The target is a hemerythrin-like domain-containing protein from Actinomycetes: MSESQTAPNPLLDELKWVHGMLRRDLAACRRLAADAARGAPAGEIREGLSRLRSQGPLFQLRTNCLAFCRFVHHHHGLEDAAVFPRVRRTAPHLAAAVDRLEADHRVVSDLLDEVEAAAGDLTGDAAAQARARLAAALDTLADHLLEHLDYEEDVLGPVFLTW

The starting binder is a 125-residue nanobody (VHH): DVQLVESGGGLVQPGGSLRLSCAASGRTLSGHIVGWFRQAPGKEREFVVAIRGRKIASDAVSLEGRFTISRDNAKNTVYLQINSLRPEDTAVYYCASAPPTLKLSDVEESDFDYWGQGTLVTVSS

Co-folded model of the target and the binder:
């Protein structure tokens, strides 16, 4: 009678670690975007720190949002290509859950495209409108992505424990 | 400056219903975990139910089907519908939010960083 390891699971630990980063990075982007959209109080603080403004808060916000979107696309791409097919093969009773997860990735991909577009406009002629669009796009993304991460961990956690 | 304001409490007969509201200001609730807690006289505060997006986490009390949580993003408001009220439901009901960096199923009471003032629900006979 063999006793299998139940505490450590490298795949589940890596999934949770990646998802933790996604949650934190999204929260950071949303904080910067909310500050930029409000303007006046953050602008007064930034005037007091003007010697460090060569990169500009809007350049930093744009860079962070674009990097975040690339990371999410990459993470979902790996799941779509490698993780979900294996789940379908090894746990066919979860086919409907995997269908939901893949559909979530398509919804999130569309929302990431909107964030990318709004972030790209931060340094152009429509910068004032782009700040509001970006903040709203990040809020919509947060509702869908964070719910998706909760659901995905609930589905994949038990499966990874069998791998 | 984040504020959560509960409303909808009051005196109700056993078997009645109430809809509690939690309106947020100073920050959108999008992506945040929002929960309802209650504290009966002389008892510890207890978790009732929480929501993020459409995903719900609840304990055994709310699993009896008498408590329904929902949210309205346009109004930045979360609701708790309480049906078939019983005397043991008498409590102050609190709304609270936890950071979006947490997984909904892992959240504990100590993780909630913003709390409302509470709304009193009294069930009398």
């Amino acid at each position: 009678m063999s006793e299998s390891q139940t505490a450590p699971n490298p795949l589940l630990d890596e999934l949770k670690w990646v998802h933790g980063m996604l949650r934190r990075d999204l929260a950071a982007c949303r904080r910067l975007a909310a500050d930029a959209a409000r303007g006046a109080p953050a602008g007064e603080i930034r005037e007091g720190l003007s010697r460090l403004r060569s990169q500009g808060p809007l350049f930093q916000l744009r860079t962070n949002c674009l990097a975040f979107c690339r990371f999410v696309h990459h993470h979902h791409g790996l799941e779509d290509a490698a993780v979900f097919p294996r789940v379908r093969r090894t746990a066919p009773h979860l086919a409907a859950a995997v269908d939901r997860l893949e559909a979530d990735h398509r919804v999130v991909s569309d929302l990431l495209d909107e964030v990318e577009a709004a972030a790209g406009d931060l340094t152009g002629d429509a910068a004032a409108q782009a700040r509001a669009r970006l903040a709203a796009a990040l809020d919509t993304l947060a509702d869908h992505l964070l719910e998706h991460l909760d659901y995905e961990e609930d589905v994949l956690g038990p499966v990874f424990l069998t791998w | 400056d984040v504020q959560l304001v509960e409303s909808g409490g009051g005196l109700v007969q056993p078997g009645g219903s109430l809809r509690l509201s939690c309106a947020a200001s100073g920050r959108t609730l999008s992506g945040h975990i929002v929960g309802w807690f209650r504290q009966a006289p002389g008892k510890e505060r207890e978790f009732v139910v929480a929501i993020r997006g459409r995903k719900i986490a609840s304990d055994a009390v709310s699993l009896e089907g008498r408590f329904t949580i929902s949210r309205d993003n346009a109004k930045n408001t979360v609701y708790l519908q309480i049906n078939s009220l019983r005397p043991e439901d008498t409590a102050v009901y609190y709304c609270a939010s936890a950071p979006p960096t947490l997984k909904l199923s892992d959240v504990e009471e100590s993780d909630f960083d913003y709390w409302g003032q509470g709304t009193l629900v009294t069930v009398s006979s």

The site is a highly charged helical surface. Target Asp139, Asp143, Glu147, Asp150, Glu153 and Asp154 form an acidic stripe, with Leu146 and Tyr151 among them and Arg23, Arg24 and Arg30 alongside. All three of the nanobody's binding loops, CDR1 to CDR3, reach this surface. Residues are numbered sequentially along each chain, without an antibody numbering scheme.

Every structure and outcome here is computed, and none is measured. Each step makes one mutation in the current lead, the best design so far.

We begin with p.Leu104Ala in CDR3, where the leucine's backbone hydrogen-bonds to target Asp150. The mutation is likely a major setback, and the variant has no reliably predicted binding mode. Alanine has the same backbone groups, so the larger side chain may be needed to hold the loop in shape.

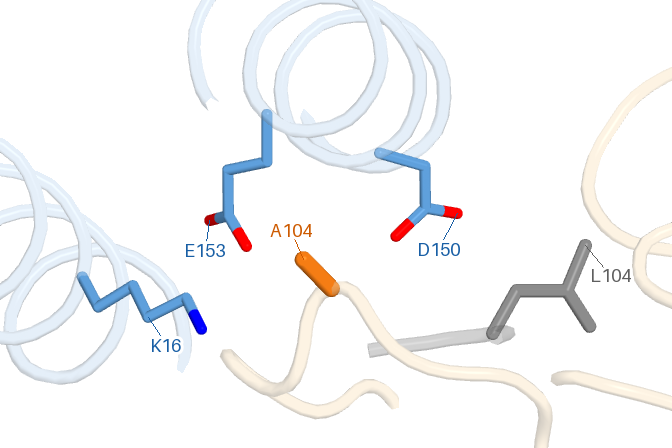
Binder p.Leu104Ala is overlaid on the earlier pose, with the old side chain gray, the new one orange, and target Lys16, Asp150 and Glu153 blue. Only one of the repeated predictions is pictured each time, with dashes for its possible hydrogen bonds; some don't hold up in repeat predictions, and the text doesn't count them.

Next is p.Arg52Asn in CDR2. The arginine rests against target Leu146 and forms a salt bridge with Asp150, although it lies near the like charge of target Arg23. Predicted binding shows a large loss relative to the current lead, with no convincing placement on the target. Asparagine is short and neutral, so it probably cannot replace the salt bridge.

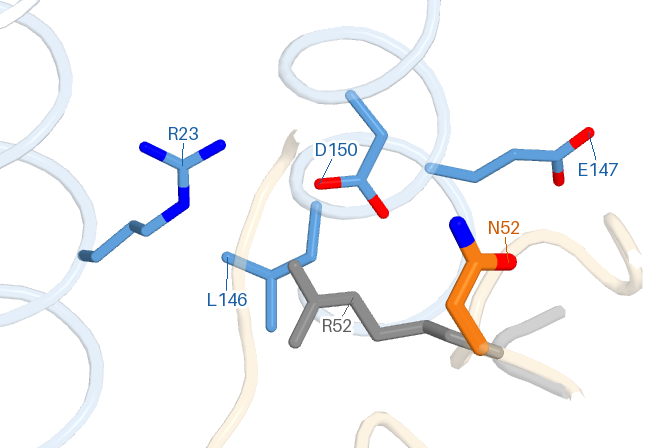
Binder p.Arg52Asn is overlaid on the earlier pose beside target Arg23, Leu146, Glu147 and Asp150.

In CDR3, p.Thr101Ile replaces a threonine that leans on target Arg24. This variant is one to drop, as it is predicted to bind worse. Isoleucine touches both Arg23 and Arg24 of the target, and binder Thr28 now meets target Asp139. Added contacts need not help: a purely nonpolar group may suit this charged patch less well than a hydroxyl.

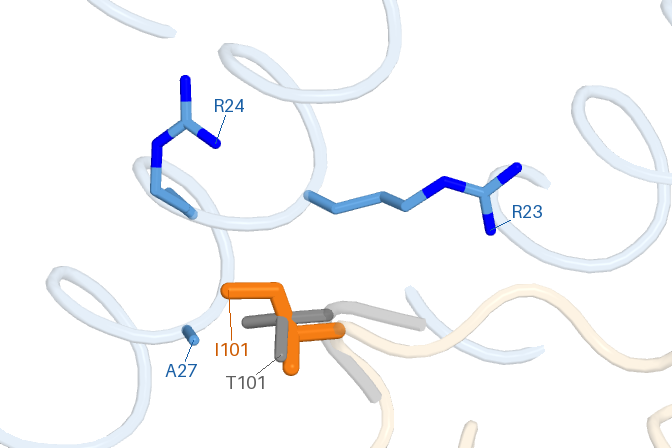
Binder p.Thr101Ile is shown with target Arg23, Arg24 and Ala27.

The mutation p.Thr101Asn swaps the same threonine, beside target Arg24, for an amide. It is likely a severe setback, and no dependable complex emerges. Polarity alone seems insufficient, and threonine's compact, branched shape may matter too.

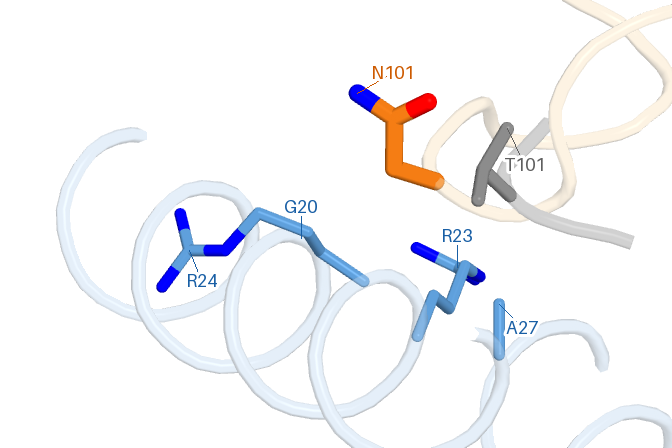
Binder p.Thr101Asn is shown with target Gly20, Arg23, Arg24 and Ala27.

With p.Thr101Leu, leucine takes the threonine's place next to target Arg24. When binding is modelled, the result is a large loss against the current lead, and the binder's placement is uncertain. Threonine and isoleucine branch at the beta carbon, whereas leucine and asparagine do not, which could explain why isoleucine costs the least of these replacements.

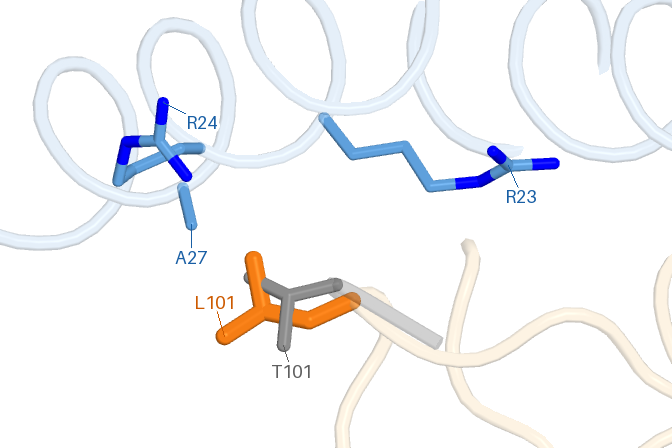
Binder p.Thr101Leu is shown with target Arg23, Arg24 and Ala27.

In CDR2, p.Lys55Arg changes a lysine that lies against target Asp150 and Tyr151 and pairs with Asp154. The variant is a keeper: it is predicted to bind better and becomes the current lead. Arginine preserves those contacts and also reaches target Glu147, while binder Arg52 settles against target Asp150. The broad guanidinium group plausibly covers more of the acidic stripe while carrying the same charge.

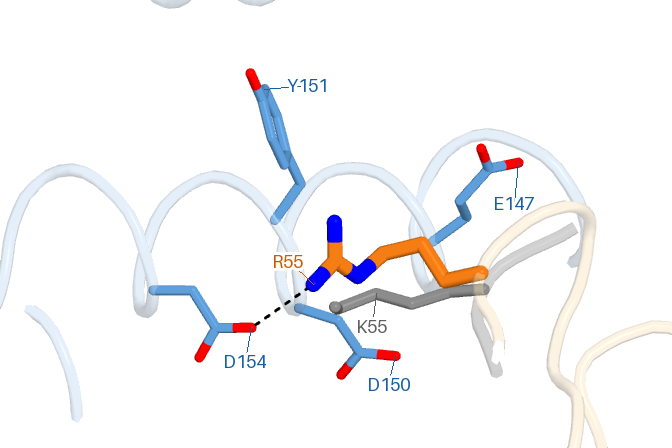
Binder p.Lys55Arg is shown with target Glu147, Asp150, Tyr151 and Asp154.

On this new background, p.Arg52Asn is tried again. Here the arginine sits near target Arg23, touches Leu146, and both presses against and pairs with Asp150. The mutation is likely a major setback, again leaving no trustworthy pose. Binder Arg55 apparently cannot stand in for Arg52.

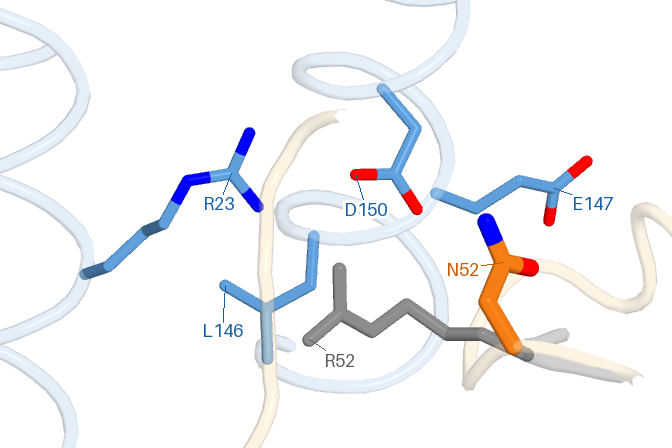
Binder p.Arg52Asn is overlaid on the earlier pose near target Arg23, Leu146, Glu147 and Asp150.

The mutation p.Arg52His puts a ring in place of the arginine that contacts target Leu146 and Asp150. Computed binding falls far below that of the current lead, and no clear docking arrangement is found. Histidine is shorter and mostly uncharged at neutral pH, so it is probably a poor partner for the aspartate.

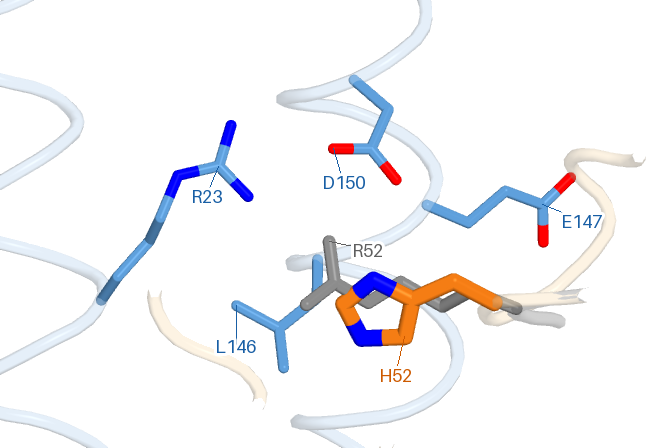
Binder p.Arg52His is overlaid on the earlier pose beside target Arg23, Leu146, Glu147 and Asp150.

In CDR1, p.Ser30Arg replaces a serine that touches target Asp139 and makes a backbone hydrogen bond to target Arg30. The prediction is no real gain and no real loss, so the serine stays. The new arginine keeps both contacts, hydrogen-bonds to target Thr140, and lies against Asp143 in a salt bridge. Binder Arg52, however, loses its packing against target Asp150. That loss, or the cost of ordering a flexible side chain, may cancel the gains.

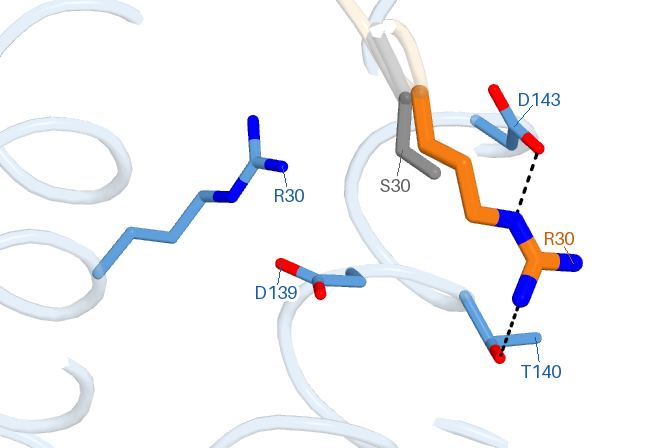
Binder p.Ser30Arg is shown with target Arg30, Asp139, Thr140 and Asp143.

The mutation p.Ser30Ile changes the same serine, next to target Arg30 and Asp139. It is likely an improvement, and it joins Arg55 in the current lead. Isoleucine retains the serine's contacts and also rests against target Asp143. Binder Gly31 gives up its backbone hydrogen bond to that aspartate, and binder Arg52 its packing against target Asp150. A fairly rigid side chain may fit closely enough to outweigh both losses.

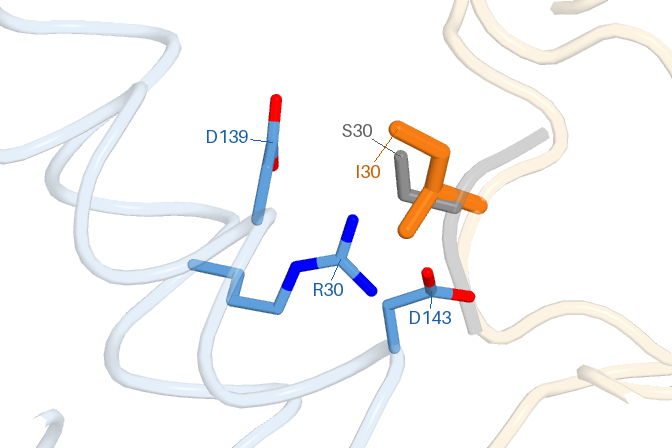
Binder p.Ser30Ile is shown with target Arg30, Asp139 and Asp143.

With p.Arg52Val, a small nonpolar residue replaces the arginine that touches target Leu146 and pairs with Asp150. The result for predicted binding is a large loss relative to the current lead, with no well-defined complex. Valine might suit a neighbouring leucine, but it has neither the charge nor, presumably, the reach to engage the aspartate.

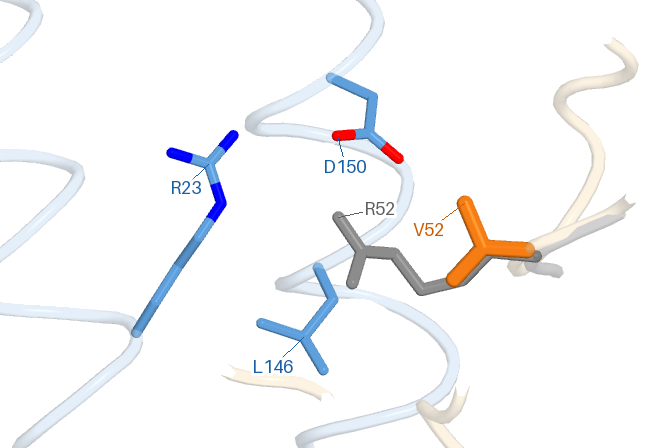
Binder p.Arg52Val is overlaid on the earlier pose beside target Arg23, Leu146 and Asp150.

One position along CDR2, p.Gly53Asn adds a side chain where glycine only grazes target Asp143 and Glu147. This variant is dropped, with much weaker binding expected. Asparagine contacts both residues, hydrogen-bonding to Glu147 and the backbone of Asp143, and binder Arg54 is no longer close to the like charge of target Arg100. These changes look favorable and do not explain the result. Perhaps the loop needs a backbone conformation that glycine adopts more easily.

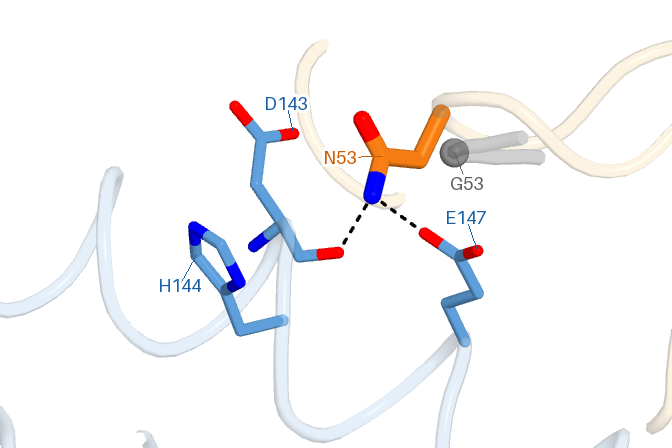
Binder p.Gly53Asn is shown with target Asp143, His144 and Glu147.

Near the start of CDR3, p.Ala98Ser alters a residue with no persistent target contact. It is likely a setback. Serine makes no lasting contact either, so the interface offers no explanation, though an effect on loop shape is possible.

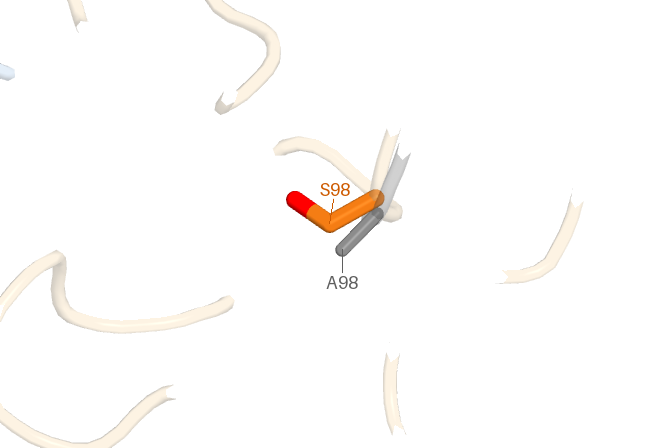
Binder p.Ala98Ser is shown with no target residue close enough to draw.

The mutation p.Arg52Gln puts a fairly long, neutral side chain where arginine meets target Leu146 and Asp150. Modelled binding comes out far below the current lead's. The nanobody docks differently, with the glutamine against target Tyr151, which suggests that the arginine's salt bridge helps set the position of the whole binder.

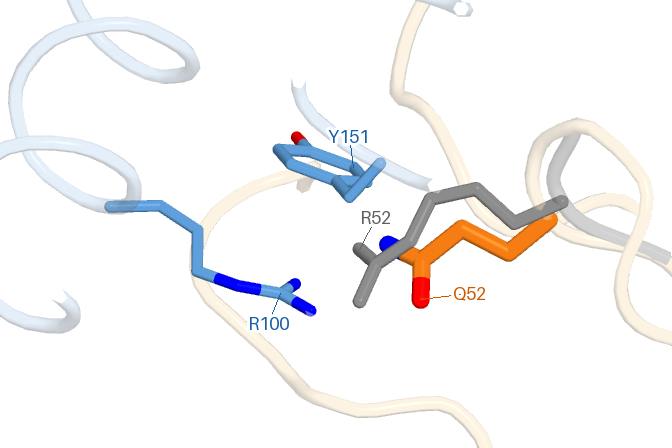
Binder p.Arg52Gln is shown near target Arg100 and Tyr151, with the old binder overlaid on the new pose.

In CDR3, p.Leu104Arg introduces a positive charge at the leucine whose backbone bonds to target Asp150. The variant is one to drop: it is predicted to bind far worse and cannot be placed with confidence. A nearby acid does not guarantee that arginine will help. Taken with the alanine result, this points to a need for leucine's nonpolar bulk.

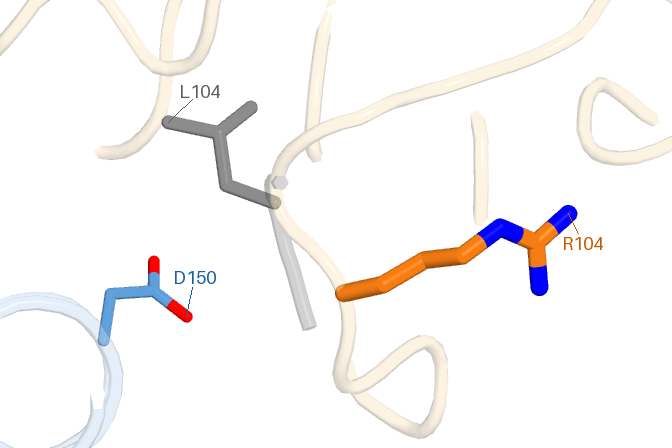
Binder p.Leu104Arg is overlaid on the earlier pose beside target Asp150.

Next door, p.Lys103Ser shortens a lysine that lies against target Glu153 and forms salt bridges with it and Asp154. The mutation is likely an improvement and is carried into the current lead. Serine hydrogen-bonds to target Glu153, binder Leu104 now presses against target Asp150, and target Lys16 gains a hydrogen bond from binder Ser105 and packing from binder Asp106. A small, neutral residue may let the loop sit closer, repaying the lost salt bridges.

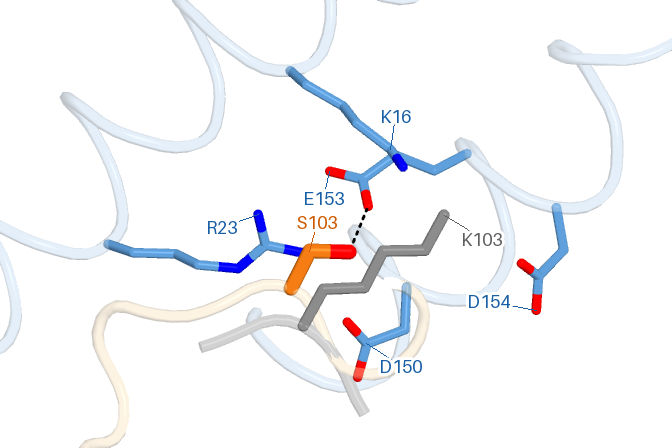
Binder p.Lys103Ser is shown with target Lys16, Arg23, Asp150, Glu153 and Asp154.

Further along CDR3, p.Val107Pro replaces a valine that just brushes target Met1. Predicted binding shows a loss relative to the current lead. Proline makes no stable target contact, and binder Asp106 loses both its packing and its salt bridge with target Lys16. Proline's constrained backbone probably shifts that neighbour out of position.

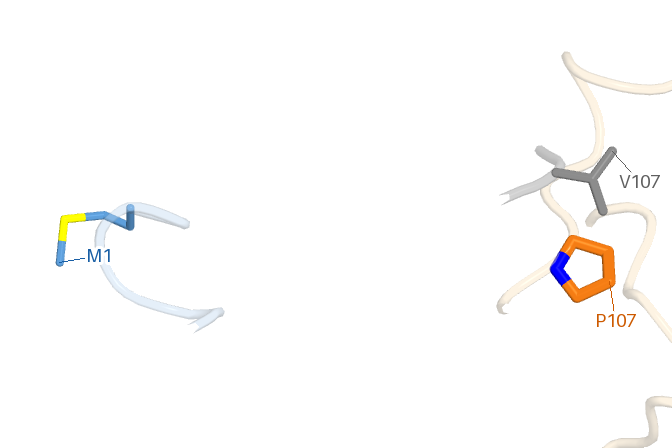
Binder p.Val107Pro is shown with target Met1.

The best design overall carries p.Ser30Ile, p.Lys55Arg and p.Lys103Ser. Its interface is confidently modelled, and it is predicted to bind far better than the starting nanobody: DVQLVESGGGLVQPGGSLRLSCAASGRTLIGHIVGWFRQAPGKEREFVVAIRGRRIASDAVSLEGRFTISRDNAKNTVYLQINSLRPEDTAVYYCASAPPTLSLSDVEESDFDYWGQGTLVTVSS

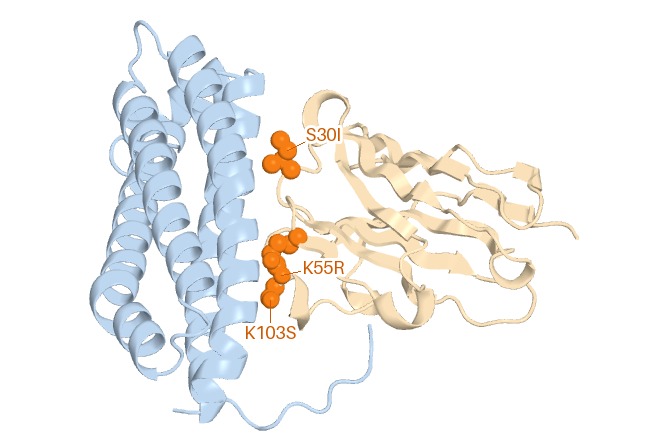
The whole final complex is shown with the target pale blue, the binder pale orange, and the side chains that differ from the start as orange spheres.

For this target, the predictions favor a positively charged CDR2 laid along the acidic stripe. Binder Arg52 appears central, touching target Leu146 and pairing with Asp150, and every replacement tried fares far worse. At binder position 55, arginine is preferred to lysine and spans target Glu147 to Asp154. In CDR1, isoleucine at position 30 suits target Asp139 and Asp143, whereas arginine brings no net benefit over serine.

In CDR3, the predictions favor a small, branched, polar threonine at 101, a small hydrogen-bonding serine at 103 and a bulky, nonpolar leucine at 104, with Ser105 and Asp106 engaging target Lys16. The model also places binder Arg54 against target Glu147, binder Asn73 against target Asp143, and binder Phe37, Phe47 and Phe112 around target Met1, although no mutation tests those positions.

The predictions argue against replacing binder Arg52, Thr101 or Leu104, and against adding positive charge merely because an acid is near. They also favor keeping binder Gly53, Ala98 and Val107, which have little or no contact with the target but may shape the loops that do.